An aspartate set among hydrophobic helical side chains was the most distinctive residue of this site on a tetratricopeptide repeat protein from Orientia tsutsugamushi. The binder was a nanobody, numbered here sequentially rather than by an antibody scheme. All structures and effects on binding were computed, not measured, with each outcome reflecting a model's assessment of the interface.

Target sequence: MKFVKYITAVLLLTLLNTAIASKRNNNQHVTSEILMQDKARLAEKHFYVGISFLKLNKYQEAIENFDLAIKYKPNYSEAYINKVICLDSLGQQQAAIENFDLAIKYNPNLAEANYNKGFCLEVN

Starting nanobody: QVQLQESGGGLVQAGGSLRLSCAASGSIISFSAVGWYRQAPGKQRELVAHSLVSSITRYADSVKGRFTISRDNAKNTVYLQMNSLKPEDTAVYYCNAGNRIAGSPDYDYWGQGTQVTVSS

Structure prediction before any mutation:
């Protein structure tokens, strides 16, 4: 009788500890996802503000916003591609090449699609 | 309403050279991307040379080392220097210009085309 109550208590404590650990891990996961979503939202905000400046030929202001987008999302290949346009328009060809290499590094398919746009025009 | 007009095509003997020009006119839109395409009889249009910006270019394998794309922004003009021409280069050549802003719709303008004929 005393032995059975001991095994039951150990099993219940084990189940409780397992449930507590699972709940704590899930809460850390959700908090981390919310923080990553906030960074992604800020990166996207600055990315589209950068596009608005780029369309107005305000290249330095566009670069500043693409740099903020990259600060929040360092692998933001689209922001690097759009910086290439801005940097080349400012005559900064070496910096444009460096940003294109970063765009390739983080998303080779996107950079290649922009680079090879002519091969894709047939899909229309 | 931008218009592109190609010039500089014609008849040339194999091994010869031509320089194609593409002049942009009308409402001014900044172009980041320019390209040259060609269409031979009975074939699909294919890329010849593309420039995303002045410093980033790509060529079809069949023209690498022989053709060079360039631009003169002051003249609003795009060039294709074609050297060591072959009969297989015979086609109508089209210029293309537009923008390539990631995360925004692309738009392109096309020229009317210029004939290049390379005799053997």
């Amino acid at each position: 009788m005393k032995f059975v109550k001991y095994i039951t208590a150990v099993l219940l404590l084990t189940l409780l500890n397992t449930a507590i650990a699972s709940k704590r891990n899930n809460n850390q996961h959700v908090t981390s996802e919310i923080l990553m979503q906030d960074k992604a939202r800020l990166a996207e905000k600055h990315f589209y503000v950068g596009i608005s400046f780029l369309k107005l030929n305000k290249y330095q202001e566009a670069i500043e916003n693409f740099d903020l987008a990259i600060k929040y999302k360092p692998n933001y290949s689209e922001a690097y591609i759009n910086k290439v346009i801005c940097l080349d328009s400012l005559g900064q060809q070496q910096a444009a090449i460096e940003n294109f290499d970063l765009a390739i590094k983080y998303n080779p398919n996107l950079a290649e699609a922009n680079y090879n746009k002519g091969f894709c025009l047939e899909v229309n | 309403q931008v218009q592109l007009q190609e010039s500089g095509g014609g008849l040339v003997q194999a091994g010869g050279s031509l320089r194609l020009s593409c002049a942009a006119s009308g409402s001014i839109i900044s172009f980041s991307a320019v390209g040259w395409y060609r269409q031979a009889p009975g074939k699909q249009r294919e890329l010849v040379a593309h420039s995303l910006v002045s410093s980033i270019t790509r060529y079809a394998d069949s023209v690498k080392g022989r053709f060079t794309i360039s631009r003169d922004n002051a003249k609003n003009t795009v060039y294709l220097q074609m050297n060591s021409l072959k009969p297989e280069d015979t086609a109508v050549y089209y210029c293309n210009a537009g923008n390539r802003i990631a995360g925004s719709p692309d738009y392109d303008y096309w020229g009317q085309g210029t004939q290049v004929t390379v005799s053997s």

At the start, the binder's CDR2 hydrogen-bonded to that aspartate, target Asp88, and covered target Phe100 and Tyr115. CDR3 lay against target Ile51, Leu54 and Ile81, while the framework met a target loop. Each trial altered the template, meaning the best design so far.

Trial 1 combined H50L, V53G and R58L in CDR2, and predicted affinity fell sharply. Binder Val53 had rested on target Val84, Ile85 and Asp88, binder Arg58 had engaged target Tyr115, Asn116 and Phe119, and binder His50 had only grazed the surface. The variant could not be placed reliably, and no single swap could be blamed.

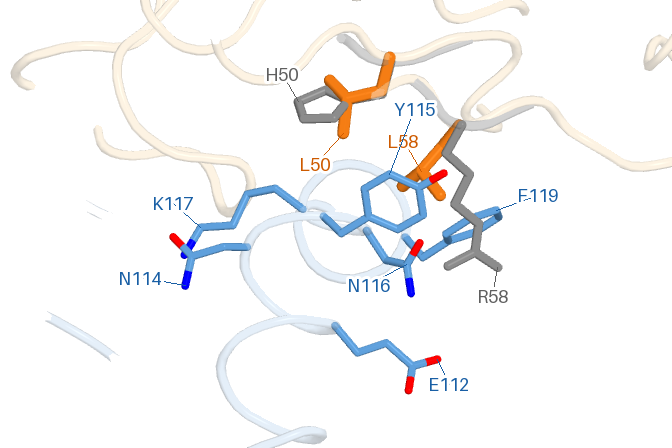
R58L and H50L overlaid on the earlier pose near target Tyr115 and Phe119, with old side chains gray, new ones orange and target residues blue. Here and below, any dashes link polar atoms that lie close in one sampled model; a bond that most other predictions lack is treated as absent in the text.

With V53T, G98R and A102H in trial 2, predicted affinity rose. In CDR2, Thr53 added a hydroxyl and hydrogen-bonded to target Asp88. In CDR3, His102 kept alanine's backbone bond to target Asn82 and also reached target Leu110 and Asn114, while binder Arg98 found no lasting partner. The new contacts plausibly helped, though the pose also moved. All three swaps entered the template.

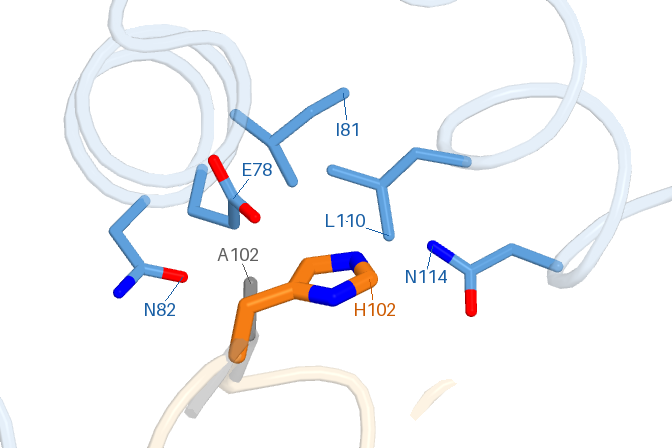
A102H beside target Glu78, Ile81, Asn82, Leu110 and Asn114.

Trial 3 paired R58Y with G103Y and brought a large decrease in predicted affinity. Binder Arg58 had lain along target Tyr115 and the following loop, and CDR3's Gly103 had skimmed target Phe47, Tyr48 and Ile51. Either new ring might have lacked room, but there was no dependable pose to inspect.

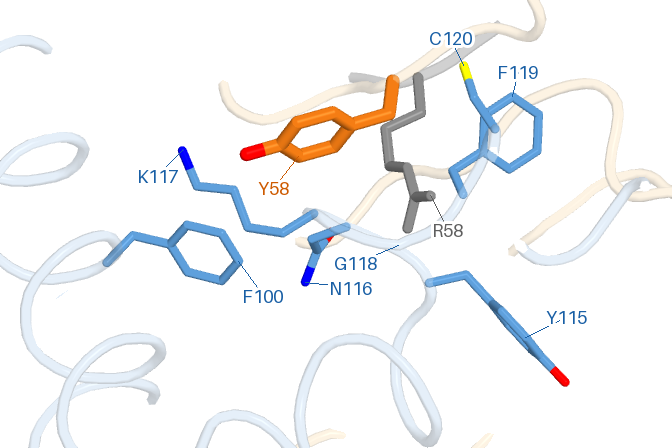
R58Y near target Tyr115, Phe119 and Cys120.

In trial 4, S54A left predicted affinity essentially unchanged. Serine and alanine alike only brushed target Asp88 from this CDR2 position, so the hydroxyl apparently contributed little in this pose. The template kept serine.

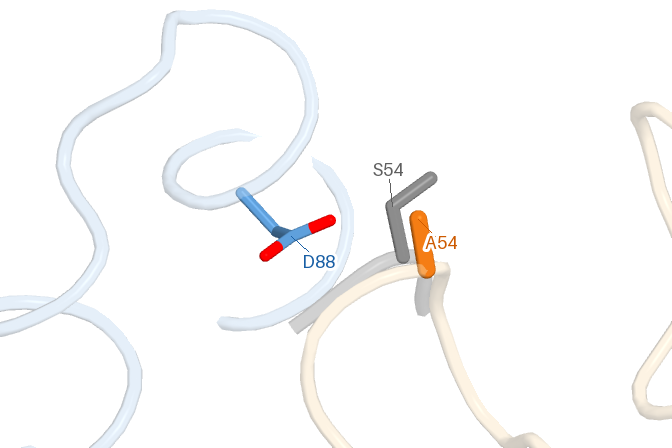
S54A next to target Asp88.

Trial 5 introduced I28V in CDR1 and T57V in CDR2, and predicted affinity increased. Neither valine held a contact, and the backbone bond from binder Thr57 to target Glu122 disappeared. The benefit may have been indirect: as the pose shifted, binder Thr53 and Ile56 met target Ile85 and Ile97, respectively, and binder Ser55 gained a backbone bond to target Asp88. Both swaps were carried forward.

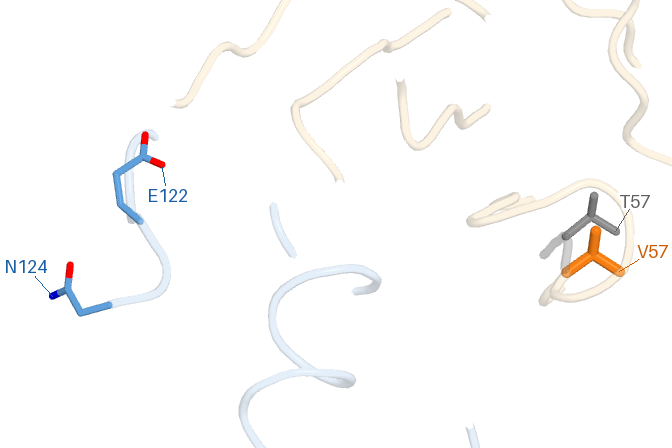
T57V near target Glu122 and Asn124.

After I101A in trial 6, predicted affinity fell steeply. This CDR3 isoleucine had nestled against target Ile51 and Leu54, a hydrophobic patch that alanine's methyl group was probably too short to cover. Nearby, binder His102 lost target Ile81, and binder Ser104 lost its hydrogen bond to target Lys55.

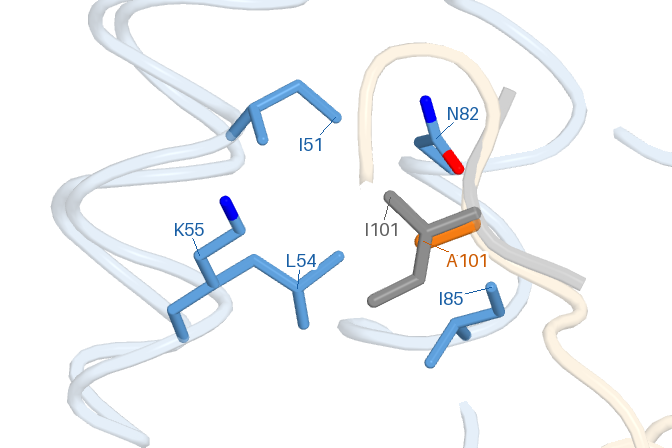
I101A facing target Ile51, Leu54 and Ile85.

The CDR3 swap H102W, in trial 7, decreased predicted affinity. Tryptophan preserved histidine's contacts with target Glu78, Ile81, Asn82 and Leu110, so local contacts did not explain the loss. Fitting the larger ring may have displaced CDR2, where Ile56 left target Ile97 and Arg58 traded target Tyr115 for Phe119.

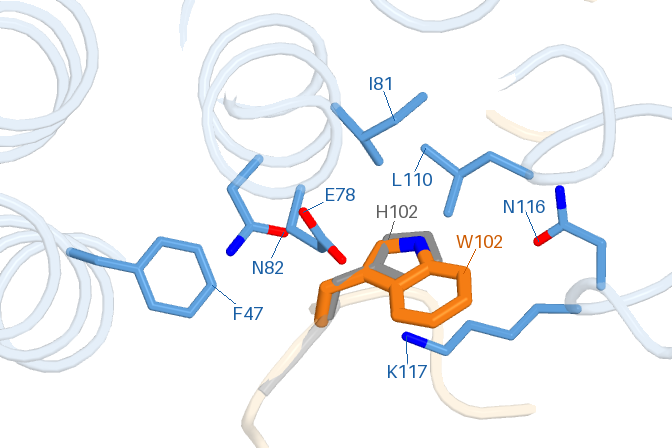
H102W among target Glu78, Ile81, Asn82 and Leu110.

Trial 8 made I56L, R100W and H102V together, and predicted affinity fell. Binder Trp100 added contacts with target Val84 and Asn114, but binder Leu56 no longer reached target Ile97, nor binder Val102 target Leu110. Binder Leu52 also slipped off target Phe100. The losses seemingly outweighed the gains, though no swap was isolated.

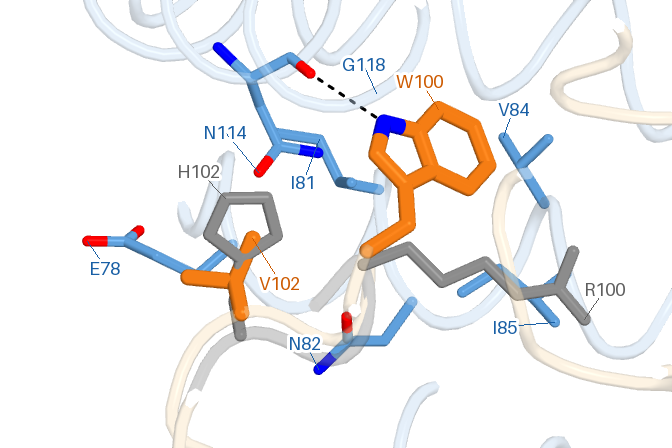
H102V and R100W near target Ile81, Val84, Ile85 and Asn114.

When trial 9 put L52K into CDR2, predicted affinity decreased. Leucine had pressed against target Phe100, whereas lysine merely skirted target Asn114 and Tyr115, and neighboring CDR2 contacts loosened. A charged side chain probably suited this hydrophobic surface poorly, since burying a charge means stripping away its water.

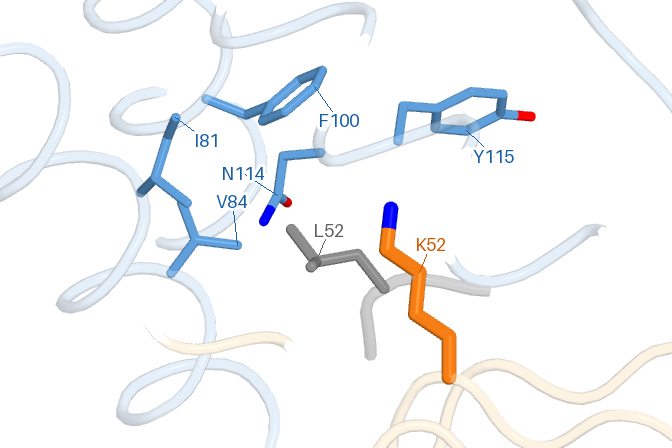
L52K near target Phe100, Asn114 and Tyr115.

Trial 10 coupled L52R with D106Q, and predicted affinity fell a long way. Binder Arg52, like lysine, lost target Phe100, while glutamine in CDR3 gave up the salt bridge from binder Asp106 to target Lys117. Binder Ser55 also released target Asp88. Either swap could have driven the decline.

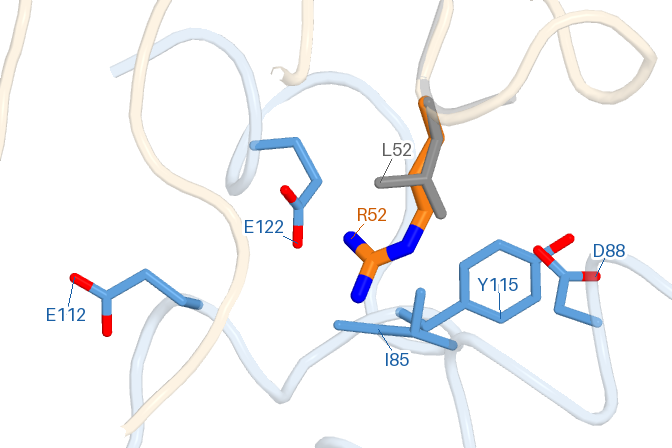
L52R near target Ile85 and Tyr115, with the old binder overlaid on the new pose.

H50N, S55E and R98V decreased predicted affinity in trial 11. Binder Glu55 still touched target Gln93 but lacked serine's bonds to target Asp88, perhaps because the carboxylates repelled each other. Binder position 50 moved from target Asn114 and Tyr115 to Gly118 and Phe119, and binder Val98 lost the hold that arginine had by then gained on target Lys117. These effects could not be separated.

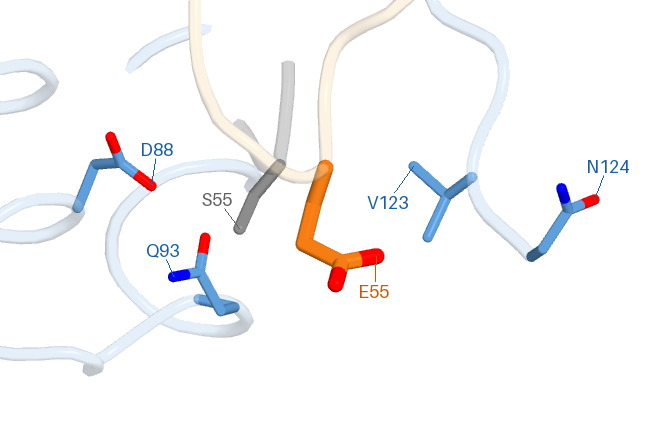
S55E beside target Asp88 and Gln93.

Trial 12 changed CDR3 with R98W, H102L and D108I, and predicted affinity held about level. Binder Leu102 reproduced histidine's contacts, suggesting that a ring was unnecessary there. Binder Trp98 exchanged target Lys117 for Gly118, and binder Ile108 reached target Gly118 and Leu121. None of these swaps was retained.

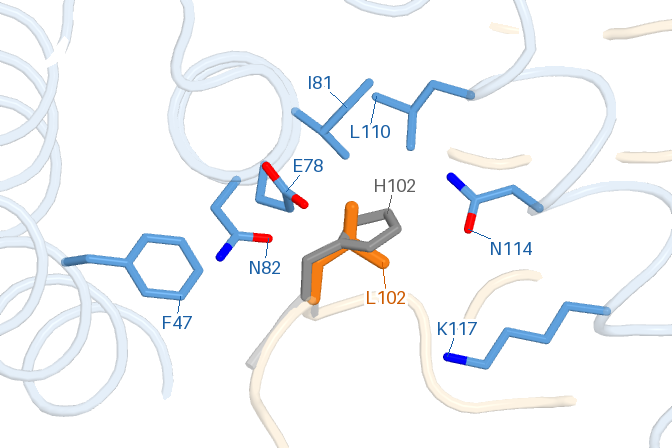
H102L among target Glu78, Ile81, Asn82 and Leu110.

With R58L alone in trial 13, predicted affinity rose. Leucine stayed on target Tyr115 and added target Gly118, a surface that may favor a compact nonpolar group. The pose shifted, bringing binder framework residues Tyr37 and Leu47 onto target Val123 and Cys120, respectively. This became the template. The same swap had appeared in trial 1, whose loss therefore probably reflected the accompanying swaps or the earlier background.

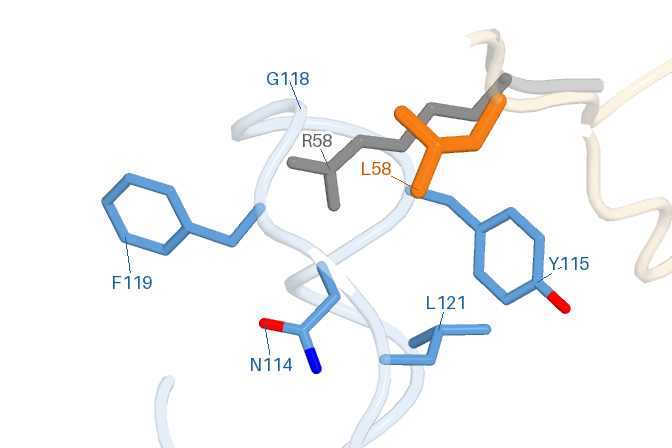
R58L near target Tyr115 and Gly118, with the old binder overlaid on the new pose.

Trial 14 tested S54L, which made little difference to predicted affinity. Binder Ser54 had by then formed hydrogen bonds to target Asp88, whereas leucine engaged target Cys120 and Glu122, and some framework contacts vanished. Gains and losses apparently balanced, and the template stood.

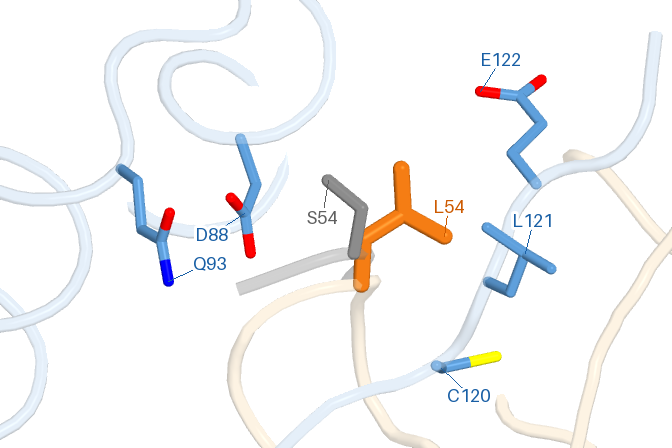
S54L with target Asp88, Cys120 and Glu122.

In trial 15, S55R and I56L greatly decreased predicted affinity. Binder Arg55 formed a salt bridge with target Asp88 but lost target Gln93, while binder Leu56 abandoned target Phe100 and Tyr115 for that aspartate. The new charge pair apparently could not make up for lost aromatic and framework contacts, although each swap's share remained unknown.

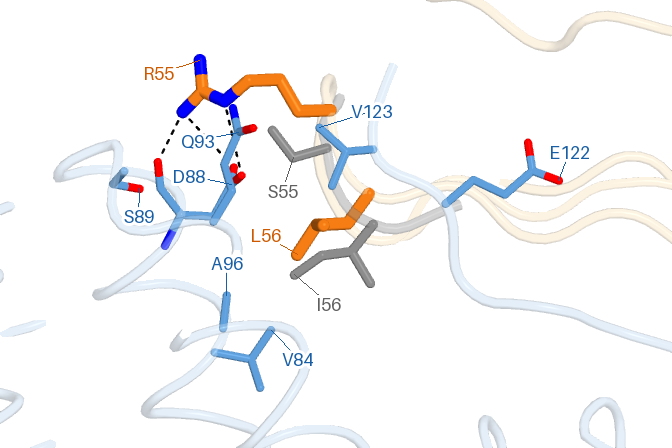
S55R and I56L near target Asp88 and Gln93, with the old binder overlaid on the new pose.

The best design was thus the template from trial 13, carrying I28V, V53T, T57V, R58L, G98R and A102H. Its interface was modelled with confidence, and its predicted affinity had risen far above that of the start.

Final nanobody: QVQLQESGGGLVQAGGSLRLSCAASGSVISFSAVGWYRQAPGKQRELVAHSLTSSIVLYADSVKGRFTISRDNAKNTVYLQMNSLKPEDTAVYYCNARNRIHGSPDYDYWGQGTQVTVSS

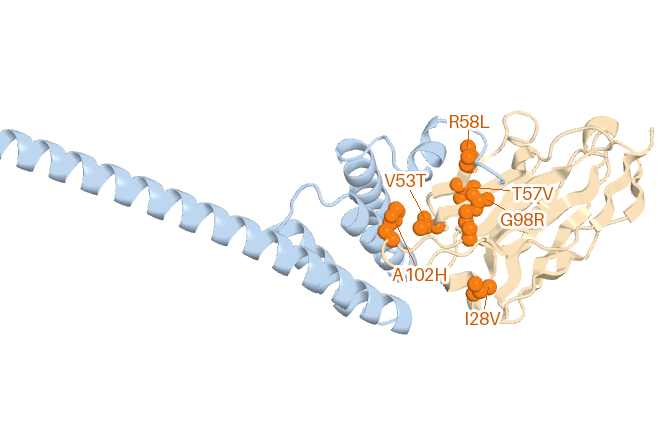
The final complex, with the target pale blue, the binder pale orange and the changed side chains as orange spheres.

The predictions favored a binder that covered the target's hydrophobic patches with aliphatic side chains: binder Leu52, Ile56 and Leu58 over the surface formed by target Phe100 and Tyr115, and binder Ile101 on target Ile51 and Leu54. Around target Asp88 they favored small hydroxyl-bearing residues, binder Thr53 and Ser55, while binder position 54 was tolerant. Binder position 102 suited a medium-sized side chain, histidine or perhaps leucine, with its backbone bonded to target Asn82.

In the binder, the predictions disfavored positive charge at position 52, trimming position 101 to alanine, and tryptophan at position 102. Long charged residues at 55 and leucine at 56 also fared poorly, though they were tested only alongside other swaps.